The target is the UPF0147 protein GF311_01130. Its site spans two helices and nearby loops, mixing hydrophobic side chains with charged ones, many of them acidic.

Target sequence: MSTGKEFTEEVKEAFENVEKLLNGMMKDRSVPRNIKRVAQRAIDALHNEEESPGVIASNVIYMVDDLSQDPNIPFHVRTSVYRILSLLENIQD

The binder is a nanobody, numbered sequentially rather than by an antibody scheme.

Starting sequence: QLQLVESGGGLVQAGGSMRLSCAASRNFGTYVTGWHRQAPGKQRELVAKIKSFGTMEADSVKGRFTISRDNTKNTVYLQMNSLKVEDTAVYYCAAENGSTDDRYWGQGTQVTVSS

The two are predicted to dock like this:
């Protein structure tokens, strides 16, 4: 039985916004499938119940950075990537 | 297809407690799960939701209701304490996947709080 992991309100809000951006990529018809596969892995990492907030943030940052290096990335996806990085950059344990 | 079945509703006196359960036909995965309620003549409203990185409760129930999830049993719970007459409603379990817009609802369970 678990009640879910309780993070600070700031962390929860940041993770909510990151998930919204990643879900947007998943639903966007203009986003190539290889980019969606990375976005899905980032969503899965965001939901890792075994890790601390800082570790979750670091893992998602690494995945999102890899996404931005893909030459097929649409401009609006690149904007979302920078927003995700901004949301996560100061989340530490 | 994801099926959700609520249980635990019924009649309770004001000030009392009740626990609702929502059993899923398979693992929730990354679905956001939670409880909504609808009182007669009102719109359905979010009561509480649970994700791996935390819970959120509506202001009207904060401090009184607690949501929890047991992934090994594919079950979400709503512990309701200090119940008030205004908590009377049909309570619905929901599961949502934002990446696909899939949304699943249970059939609802009636909670009636008498004074």
């Amino acid at each position: 039985m678990s009640t879910g992991k309780e993070f600070t309100e700031e962390v929860k809000e940041a993770f909510e916004n990151v998930e919204k951006l990643l879900n947007g990529m998943m639903k966007d018809r203009s986003v190539p499938r290889n980019i969606k596969r990375v976005a899905q892995r980032a969503i899965d990492a965001l939901h890792n119940e075994e890790e601390s907030p800082g570790v979750i943030a670091s893992n998602v940052i690494y995945m999102v950075d890899d996404l931005s290096q893909d030459p097929n990335i649409p401009f609006h996806v690149r904007t979302s990537v920078y927003r995700i990085l901004s949301l996560l950059e100061n989340i530490q344990d | 297809q994801l099926q959700l079945v609520e249980s635990g509703g019924g009649l309770v006196q004001a000030g009392g407690s009740m626990r609702l359960s929502c059993a899923a036909s398979r693992n929730f995965g990354t679905y956001v799960t939670g409880w909504h309620r609808q009182a007669p003549g009102k719109q359905r409203e979010l009561v509480a939701k649970i994700k791996s990185f935390g819970t959120m409760e509506a202001d009207s129930v904060k401090g009184r209701f607690t949501i929890s999830r047991d992934n090994t049993k594919n079950t979400v719970y709503l512990q309701m304490n200090s119940l008030k007459v205004e908590d009377t409603a049909v309570y619905y379990c929901a599961a949502e996947n934002g990446s696909t817009d899939d949304r699943y609802w249970g059939q609802g369970t009636q909670v009636t709080v008498s004074s």

None of these binders has been made or tested; structures and outcomes alike are computed.

Initially, the binder's CDR1 loop rests Thr30 on target His47. CDR2 sets Phe53 against target Phe7, Phe15 and Leu46, and pairs Lys51 with target Glu16 and Glu19. CDR3 reaches target Asn23, Met26 and Lys27. Every edit is made to the binder's running best, beginning with this design.

## Variant 1

Phe53→Trp + Thr100→Asp is expected to improve binding, and both edits carry forward. Trp53 keeps phenylalanine's hydrophobic partners, reaches target Lys12 and Glu19, and hydrogen-bonds to Glu16, plausibly because indole offers more surface and an NH donor. In CDR3, Asp100 newly touches target Lys27. The pose also shifts, and this pairing cannot assign credit to either edit.

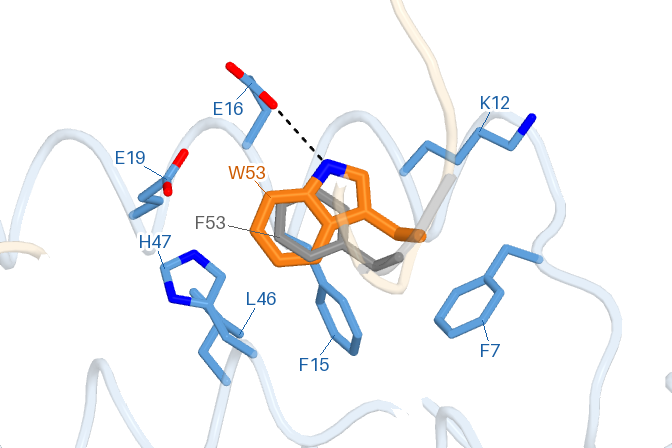
Phe53→Trp near target Phe7, Phe15 and Glu16, with the old side chain gray, the new orange and target residues blue. Only one of the repeated predictions is pictured each time, with dashes for its possible hydrogen bonds; some don't hold up in repeat predictions, and the text doesn't count them.

## Variant 2

Owing to Lys51→Tyr + Ser52→Leu, the complex is predicted to weaken greatly. No reliable pose emerges. Tyrosine cannot reproduce the salt bridges to target Glu16 and Glu19, and leucine may crowd target Glu49, where serine sits.

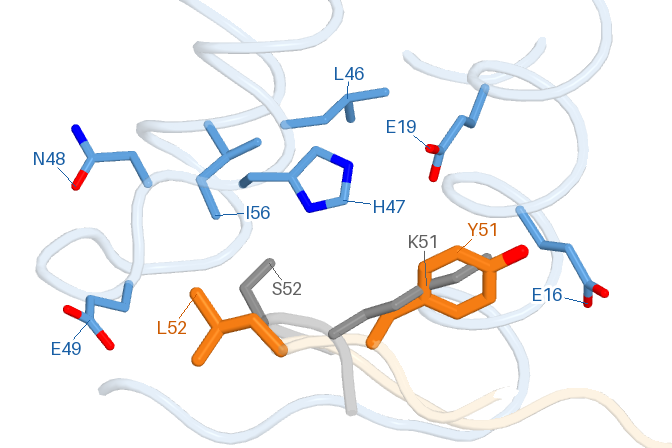
Lys51→Tyr + Ser52→Leu near target Glu16, Glu19 and Glu49.

## Variant 3

Variant Gly29→Arg has higher predicted affinity than the running best and replaces it. Glycine makes no lasting contact from this CDR1 position, whereas arginine lies against target His47 and hydrogen-bonds with it. The binder shifts, and its Ser52 gains hydrogen bonds to target His47 and Glu49, so the benefit may extend beyond the edited residue.

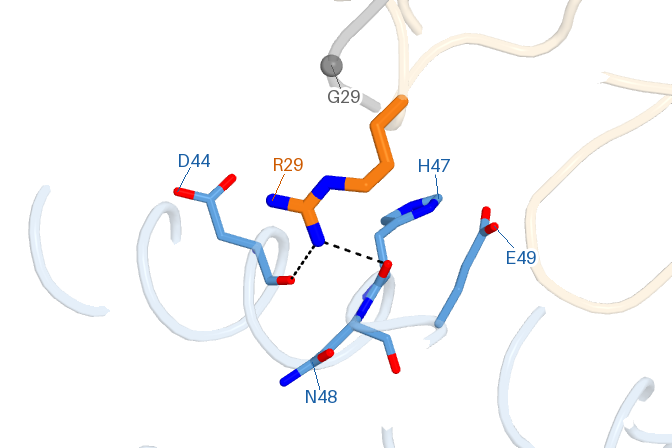
Gly29→Arg near target His47, with the old binder laid onto the new pose.

## Variant 4

Thr30→Gln is expected to weaken binding. Glutamine keeps threonine's packing against target Ile43 and His47 and adds a hydrogen bond to Gln40, so the contacts do not explain the loss. Holding a longer, more flexible side chain still may carry a cost.

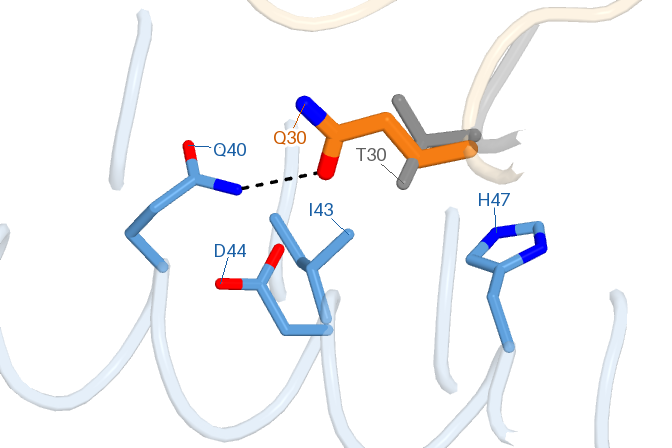
Thr30→Gln beside target Gln40, Ile43 and His47.

## Variant 5

With Thr30→Tyr, the modelled complex weakens sharply. Tyrosine hydrogen-bonds to target Asp44 but leaves Ile43, and binder Arg29 stops packing against target His47. The ring may be too bulky for a spot that accommodates compact threonine.

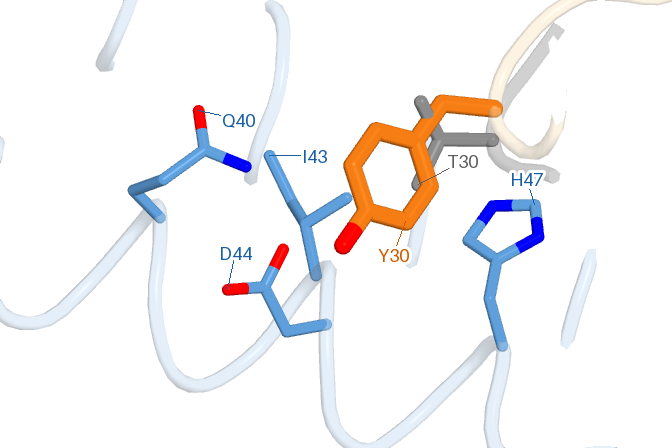
Thr30→Tyr beside target Ile43, Asp44 and His47.

## Variant 6

Variant Arg29→Glu + Ser52→Asp + Gly54→Ser + Gly98→His has far lower predicted affinity and cannot be placed with confidence. Arg29 and Ser52 both engage target His47, and their acidic replacements may be repelled by nearby target Asp44 and Glu49. The glycine edits could also contribute.

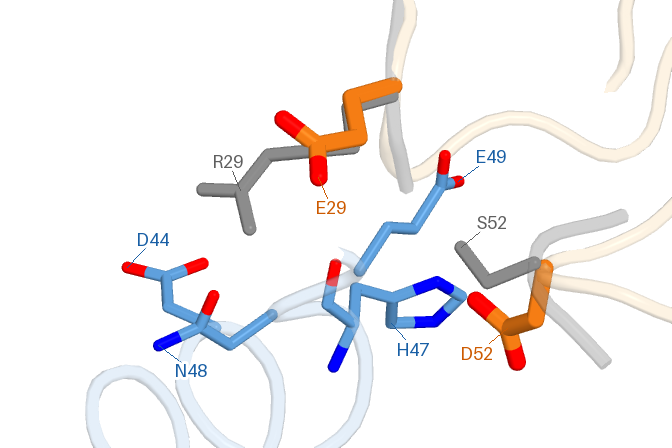
Arg29→Glu + Ser52→Asp near target Asp44, His47 and Glu49, with the variant laid onto the earlier pose.

## Variant 7

Lys51→Glu + Gly98→Asp is expected to weaken binding severely, leaving the pose uncertain. Reversing the charge that faces target Glu16 and Glu19 probably turns attraction into repulsion. Aspartate might also disturb the backbone hydrogen bond from binder Gly98 to target Lys27.

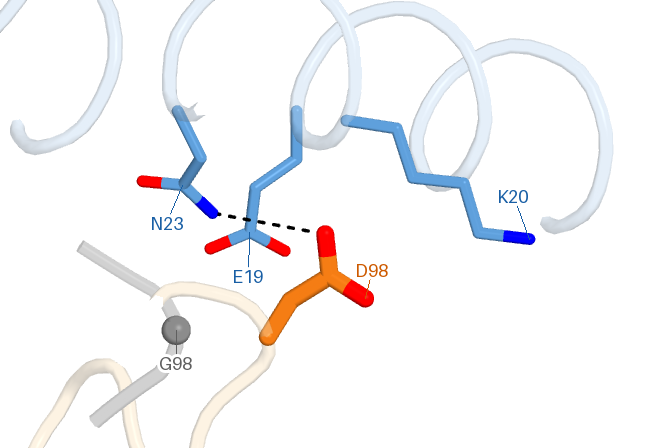
Gly98→Asp near target Glu19, Lys20 and Asn23.

## Variant 8

Owing to Trp53→Leu + Gly98→Pro, the predicted complex becomes much weaker, with no dependable geometry. Leucine lacks both tryptophan's broad surface for target Phe7 and Phe15 and its donor for Glu16. Proline restricts the backbone and may distort CDR3.

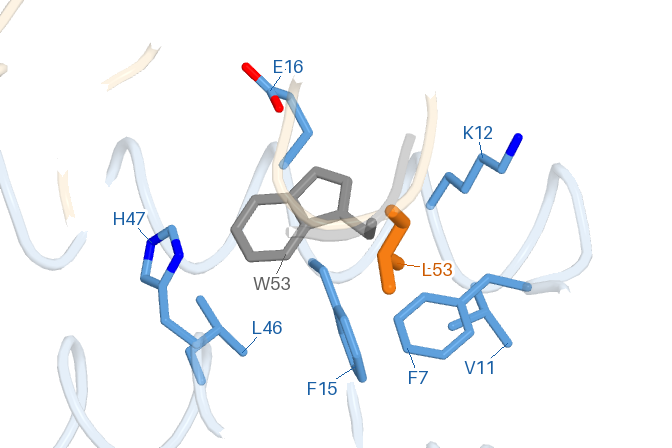
Trp53→Leu near target Phe7, Phe15 and Leu46, with the variant laid onto the earlier pose.

## Variant 9

Variant Asp100→Thr has higher computed affinity and becomes the running best, restoring the starting residue. Either side chain only grazes target Lys27, but binder Ser99 now hydrogen-bonds to target Asn23, and binder Asp101 packs against Lys27. Threonine may therefore help by positioning its neighbours. This also suggests that Trp53 drives the gain in variant 1.

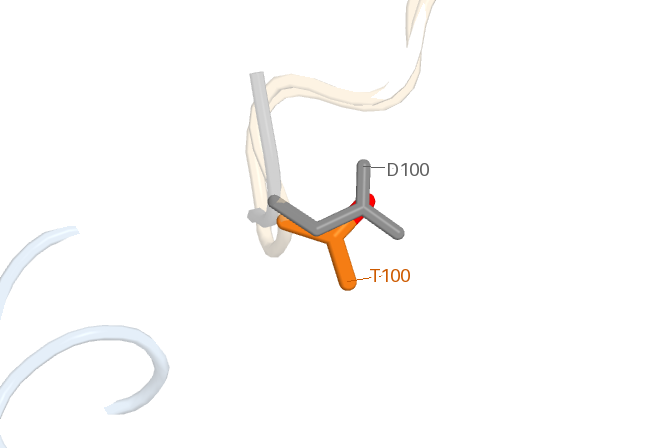
Asp100→Thr, with no target residue close enough to draw.

## Variant 10

Ser52→Arg is expected to weaken binding greatly, and no trustworthy pose results. Serine fits against target His47 and Glu49, hydrogen-bonding to both. Although arginine complements glutamate's charge, it probably needs more room than this position offers.

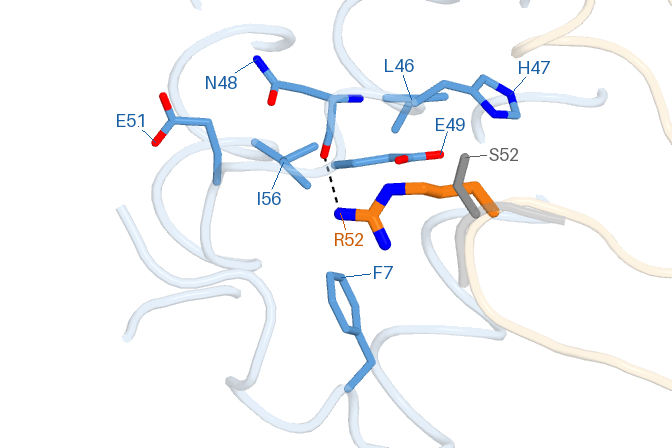
Ser52→Arg near target Leu46, His47 and Glu49.

## Variant 11

With Thr30→Gly + Lys51→Asn, the complex is predicted to weaken markedly. Glycine gives up the packing against target Ile43, while short, neutral asparagine merely brushes target Glu16 and forms neither salt bridge. Binder Trp53 also loses its hydrogen bond to Glu16. New backbone hydrogen bonds elsewhere apparently do not compensate.

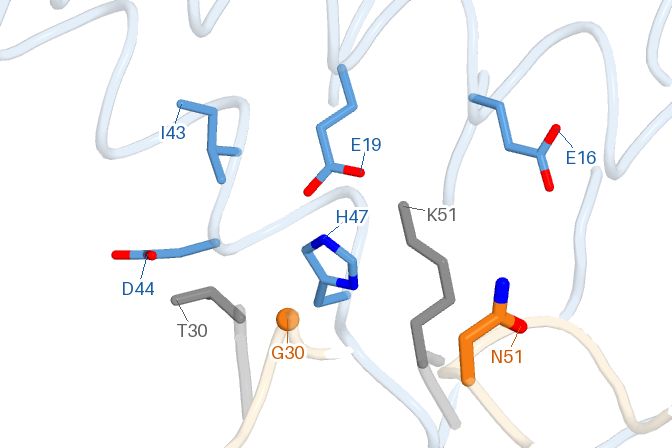
Thr30→Gly + Lys51→Asn near target Glu16, Glu19 and Ile43.

## Variant 12

Variant Met56→Gly has predicted affinity similar to the running best, which keeps methionine. Neither residue contacts the target consistently, which may explain why this CDR2 position tolerates losing its side chain.

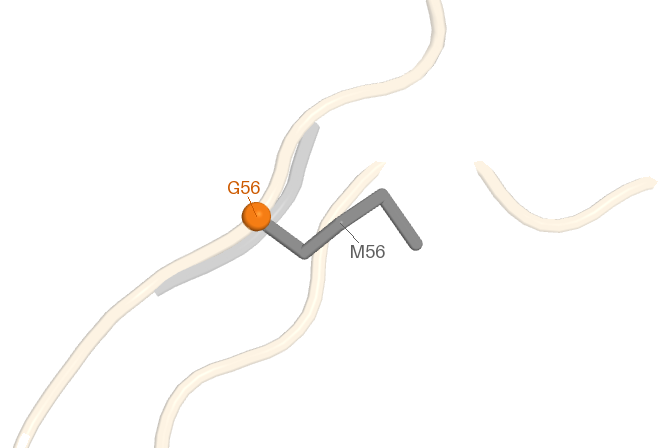
Met56→Gly, with no target residue near enough to show.

## Variant 13

Arg29→Leu + Thr30→Ser + Trp53→His + Ser99→Leu is expected to weaken binding drastically, with no clear pose. These edits alter contacts in all three loops. Serine offers less surface to target Ile43, histidine less to the target's phenylalanines, and the leucines replace polar partners of target His47 and Asn23. Their effects cannot be separated.

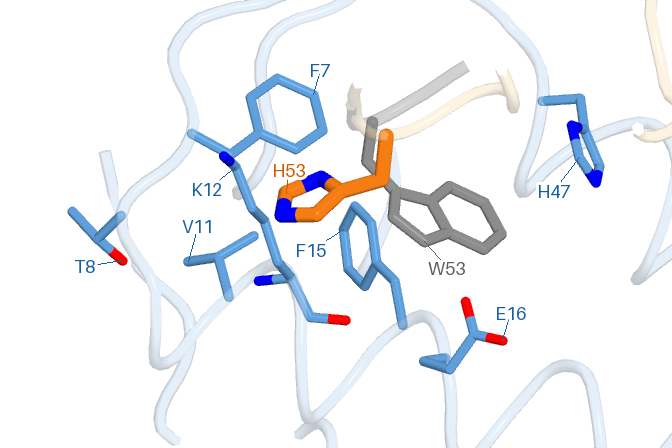
Trp53→His near target Phe7, Phe15 and Glu16, with the variant laid onto the earlier pose.

## Variant 14

Owing to Thr30→Arg + Gly98→Tyr, the modelled complex weakens greatly. Gly98 only skims target Asn23 and Lys27, but in a shifted pose Tyr98 meets target Ile43, Asp44 and His47. Arg30 finds no stable partner, and binder Arg29 loses His47. CDR3 seems to take over the patch that CDR1 held, in a poor exchange.

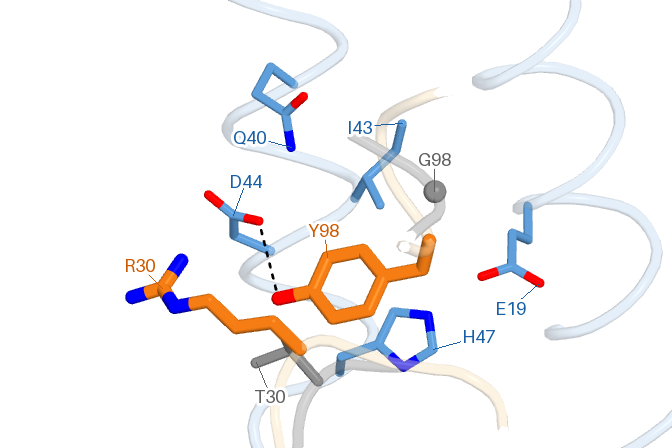
Thr30→Arg + Gly98→Tyr near target Ile43, Asp44 and His47, with the old binder laid onto the new pose.

## Variant 15

Variant Phe28→Ile + Thr55→Leu + Glu57→Tyr + Arg103→Leu has higher predicted affinity, and all four edits carry forward. None of the replaced loop residues holds a steady target contact, and among the new ones only Leu55 touches the target, lightly, at Thr3. The contacts do not explain the gain, and no edit can be singled out.

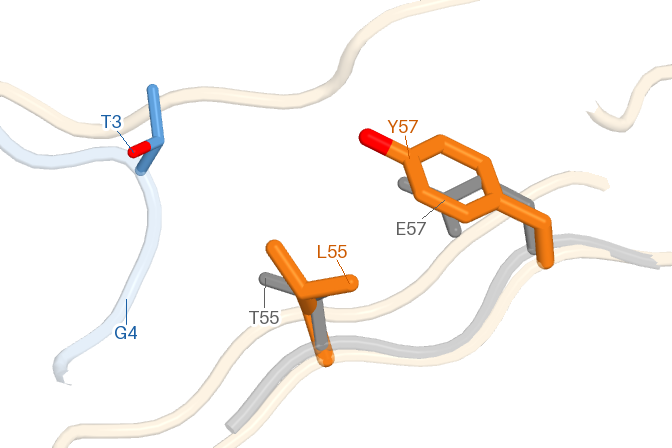
Thr55→Leu + Glu57→Tyr with target Thr3 and Gly4.

## Variant 16

Ile50→Phe is expected to weaken binding severely. This CDR2 isoleucine rests against target Thr3, whereas phenylalanine loses that contact and scarcely reaches target Glu49. The rigid ring may fit poorly beside the target's N-terminal segment, even though both residues are hydrophobic.

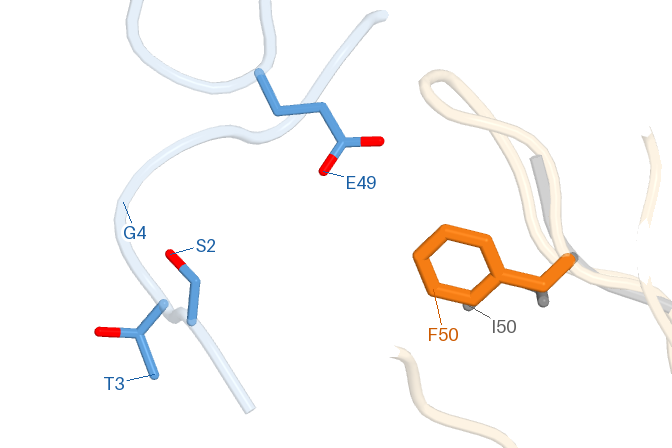
Ile50→Phe near target Thr3 and Glu49.

## Variant 17

With Thr30→Arg + Gly98→Tyr, now applied to the newer running best, the predicted complex again weakens greatly. Tyr98 takes over threonine's partners, target Ile43 and His47, while Arg30 only brushes target Asp44. Binder Arg29 again loses His47, and framework Asn71 loses its hydrogen bond to target Glu49. The repetition supports the idea that displacing CDR1 is costly.

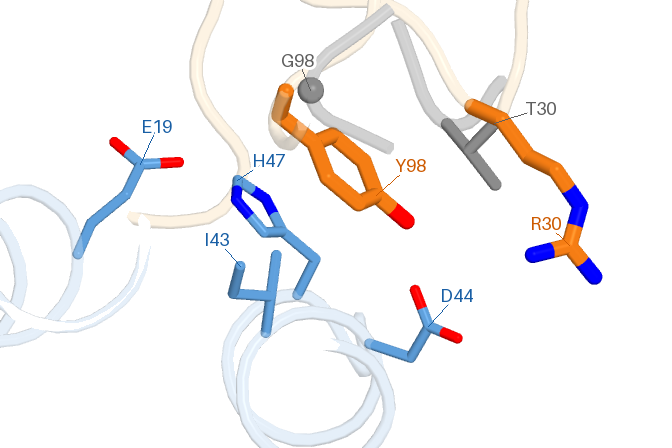
Thr30→Arg + Gly98→Tyr near target Ile43 and His47, with the old binder laid onto the new pose.

## Variant 18

Variant Lys51→His + Ser52→Tyr has far lower computed affinity and no convincing pose. Histidine, shorter than lysine and mostly neutral, is unlikely to bridge target Glu16 and Glu19. Tyrosine probably overfills serine's place beside target His47 and Glu49.

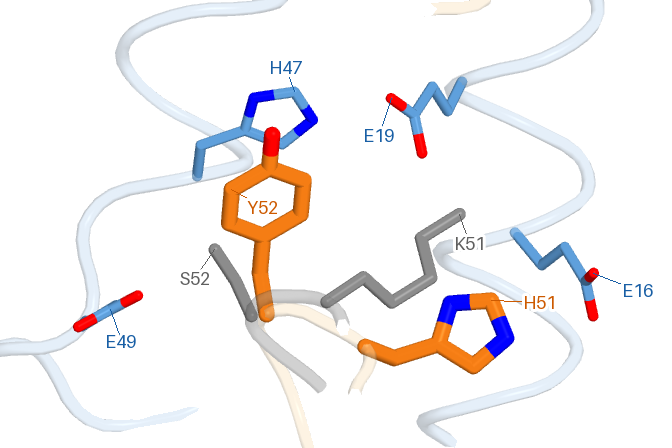
Lys51→His + Ser52→Tyr near target Glu16, Glu19, His47 and Glu49.

## What this target wants

The best design overall is variant 15, predicted to bind far better than the start. It carries Phe28→Ile + Gly29→Arg + Phe53→Trp + Thr55→Leu + Glu57→Tyr + Arg103→Leu.

Final sequence: QLQLVESGGGLVQAGGSMRLSCAASRNIRTYVTGWHRQAPGKQRELVAKIKSWGLMYADSVKGRFTISRDNTKNTVYLQMNSLKVEDTAVYYCAAENGSTDDLYWGQGTQVTVSS

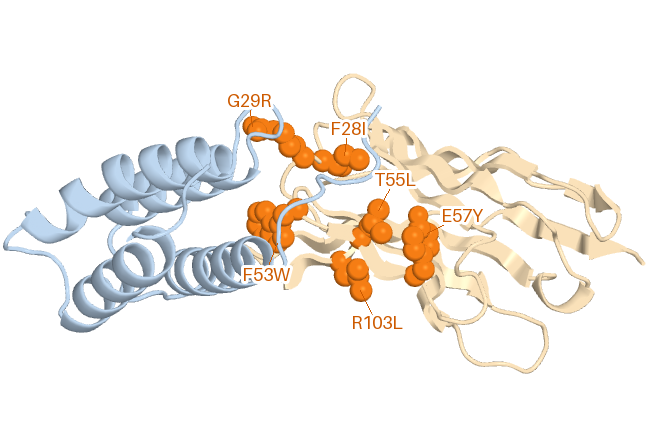
The whole final complex, with the target pale blue, the binder pale orange and side chains that differ from the start as orange spheres.

The predictions favor an interface centred on CDR2. A large aromatic with a donor, Trp53, covers target Phe7, Phe15 and Leu46 while hydrogen-bonding to Glu16. Positive Lys51 pairs with target Glu16 and Glu19, small polar Ser52 meets target His47 and Glu49, and aliphatic Ile50 rests on target Thr3.

Around this core, they favor long Arg29 on target His47 and compact Thr30 on target Ile43 and His47. In CDR3, threonine is preferred to aspartate at position 100, with Ser99 engaging target Asn23 and Asp101 pairing with target Lys27. Framework Arg69 and Asn71 also hold target Glu49, though no variant edits them.

The predictions argue against removing the charge at binder position 51, adding bulk at 30, 50 or 52, shrinking 53 or replacing Gly98, although the evidence for 51, 53 and 98 comes only from combined edits. They favor keeping the established contacts over trading them for new hydrogen bonds.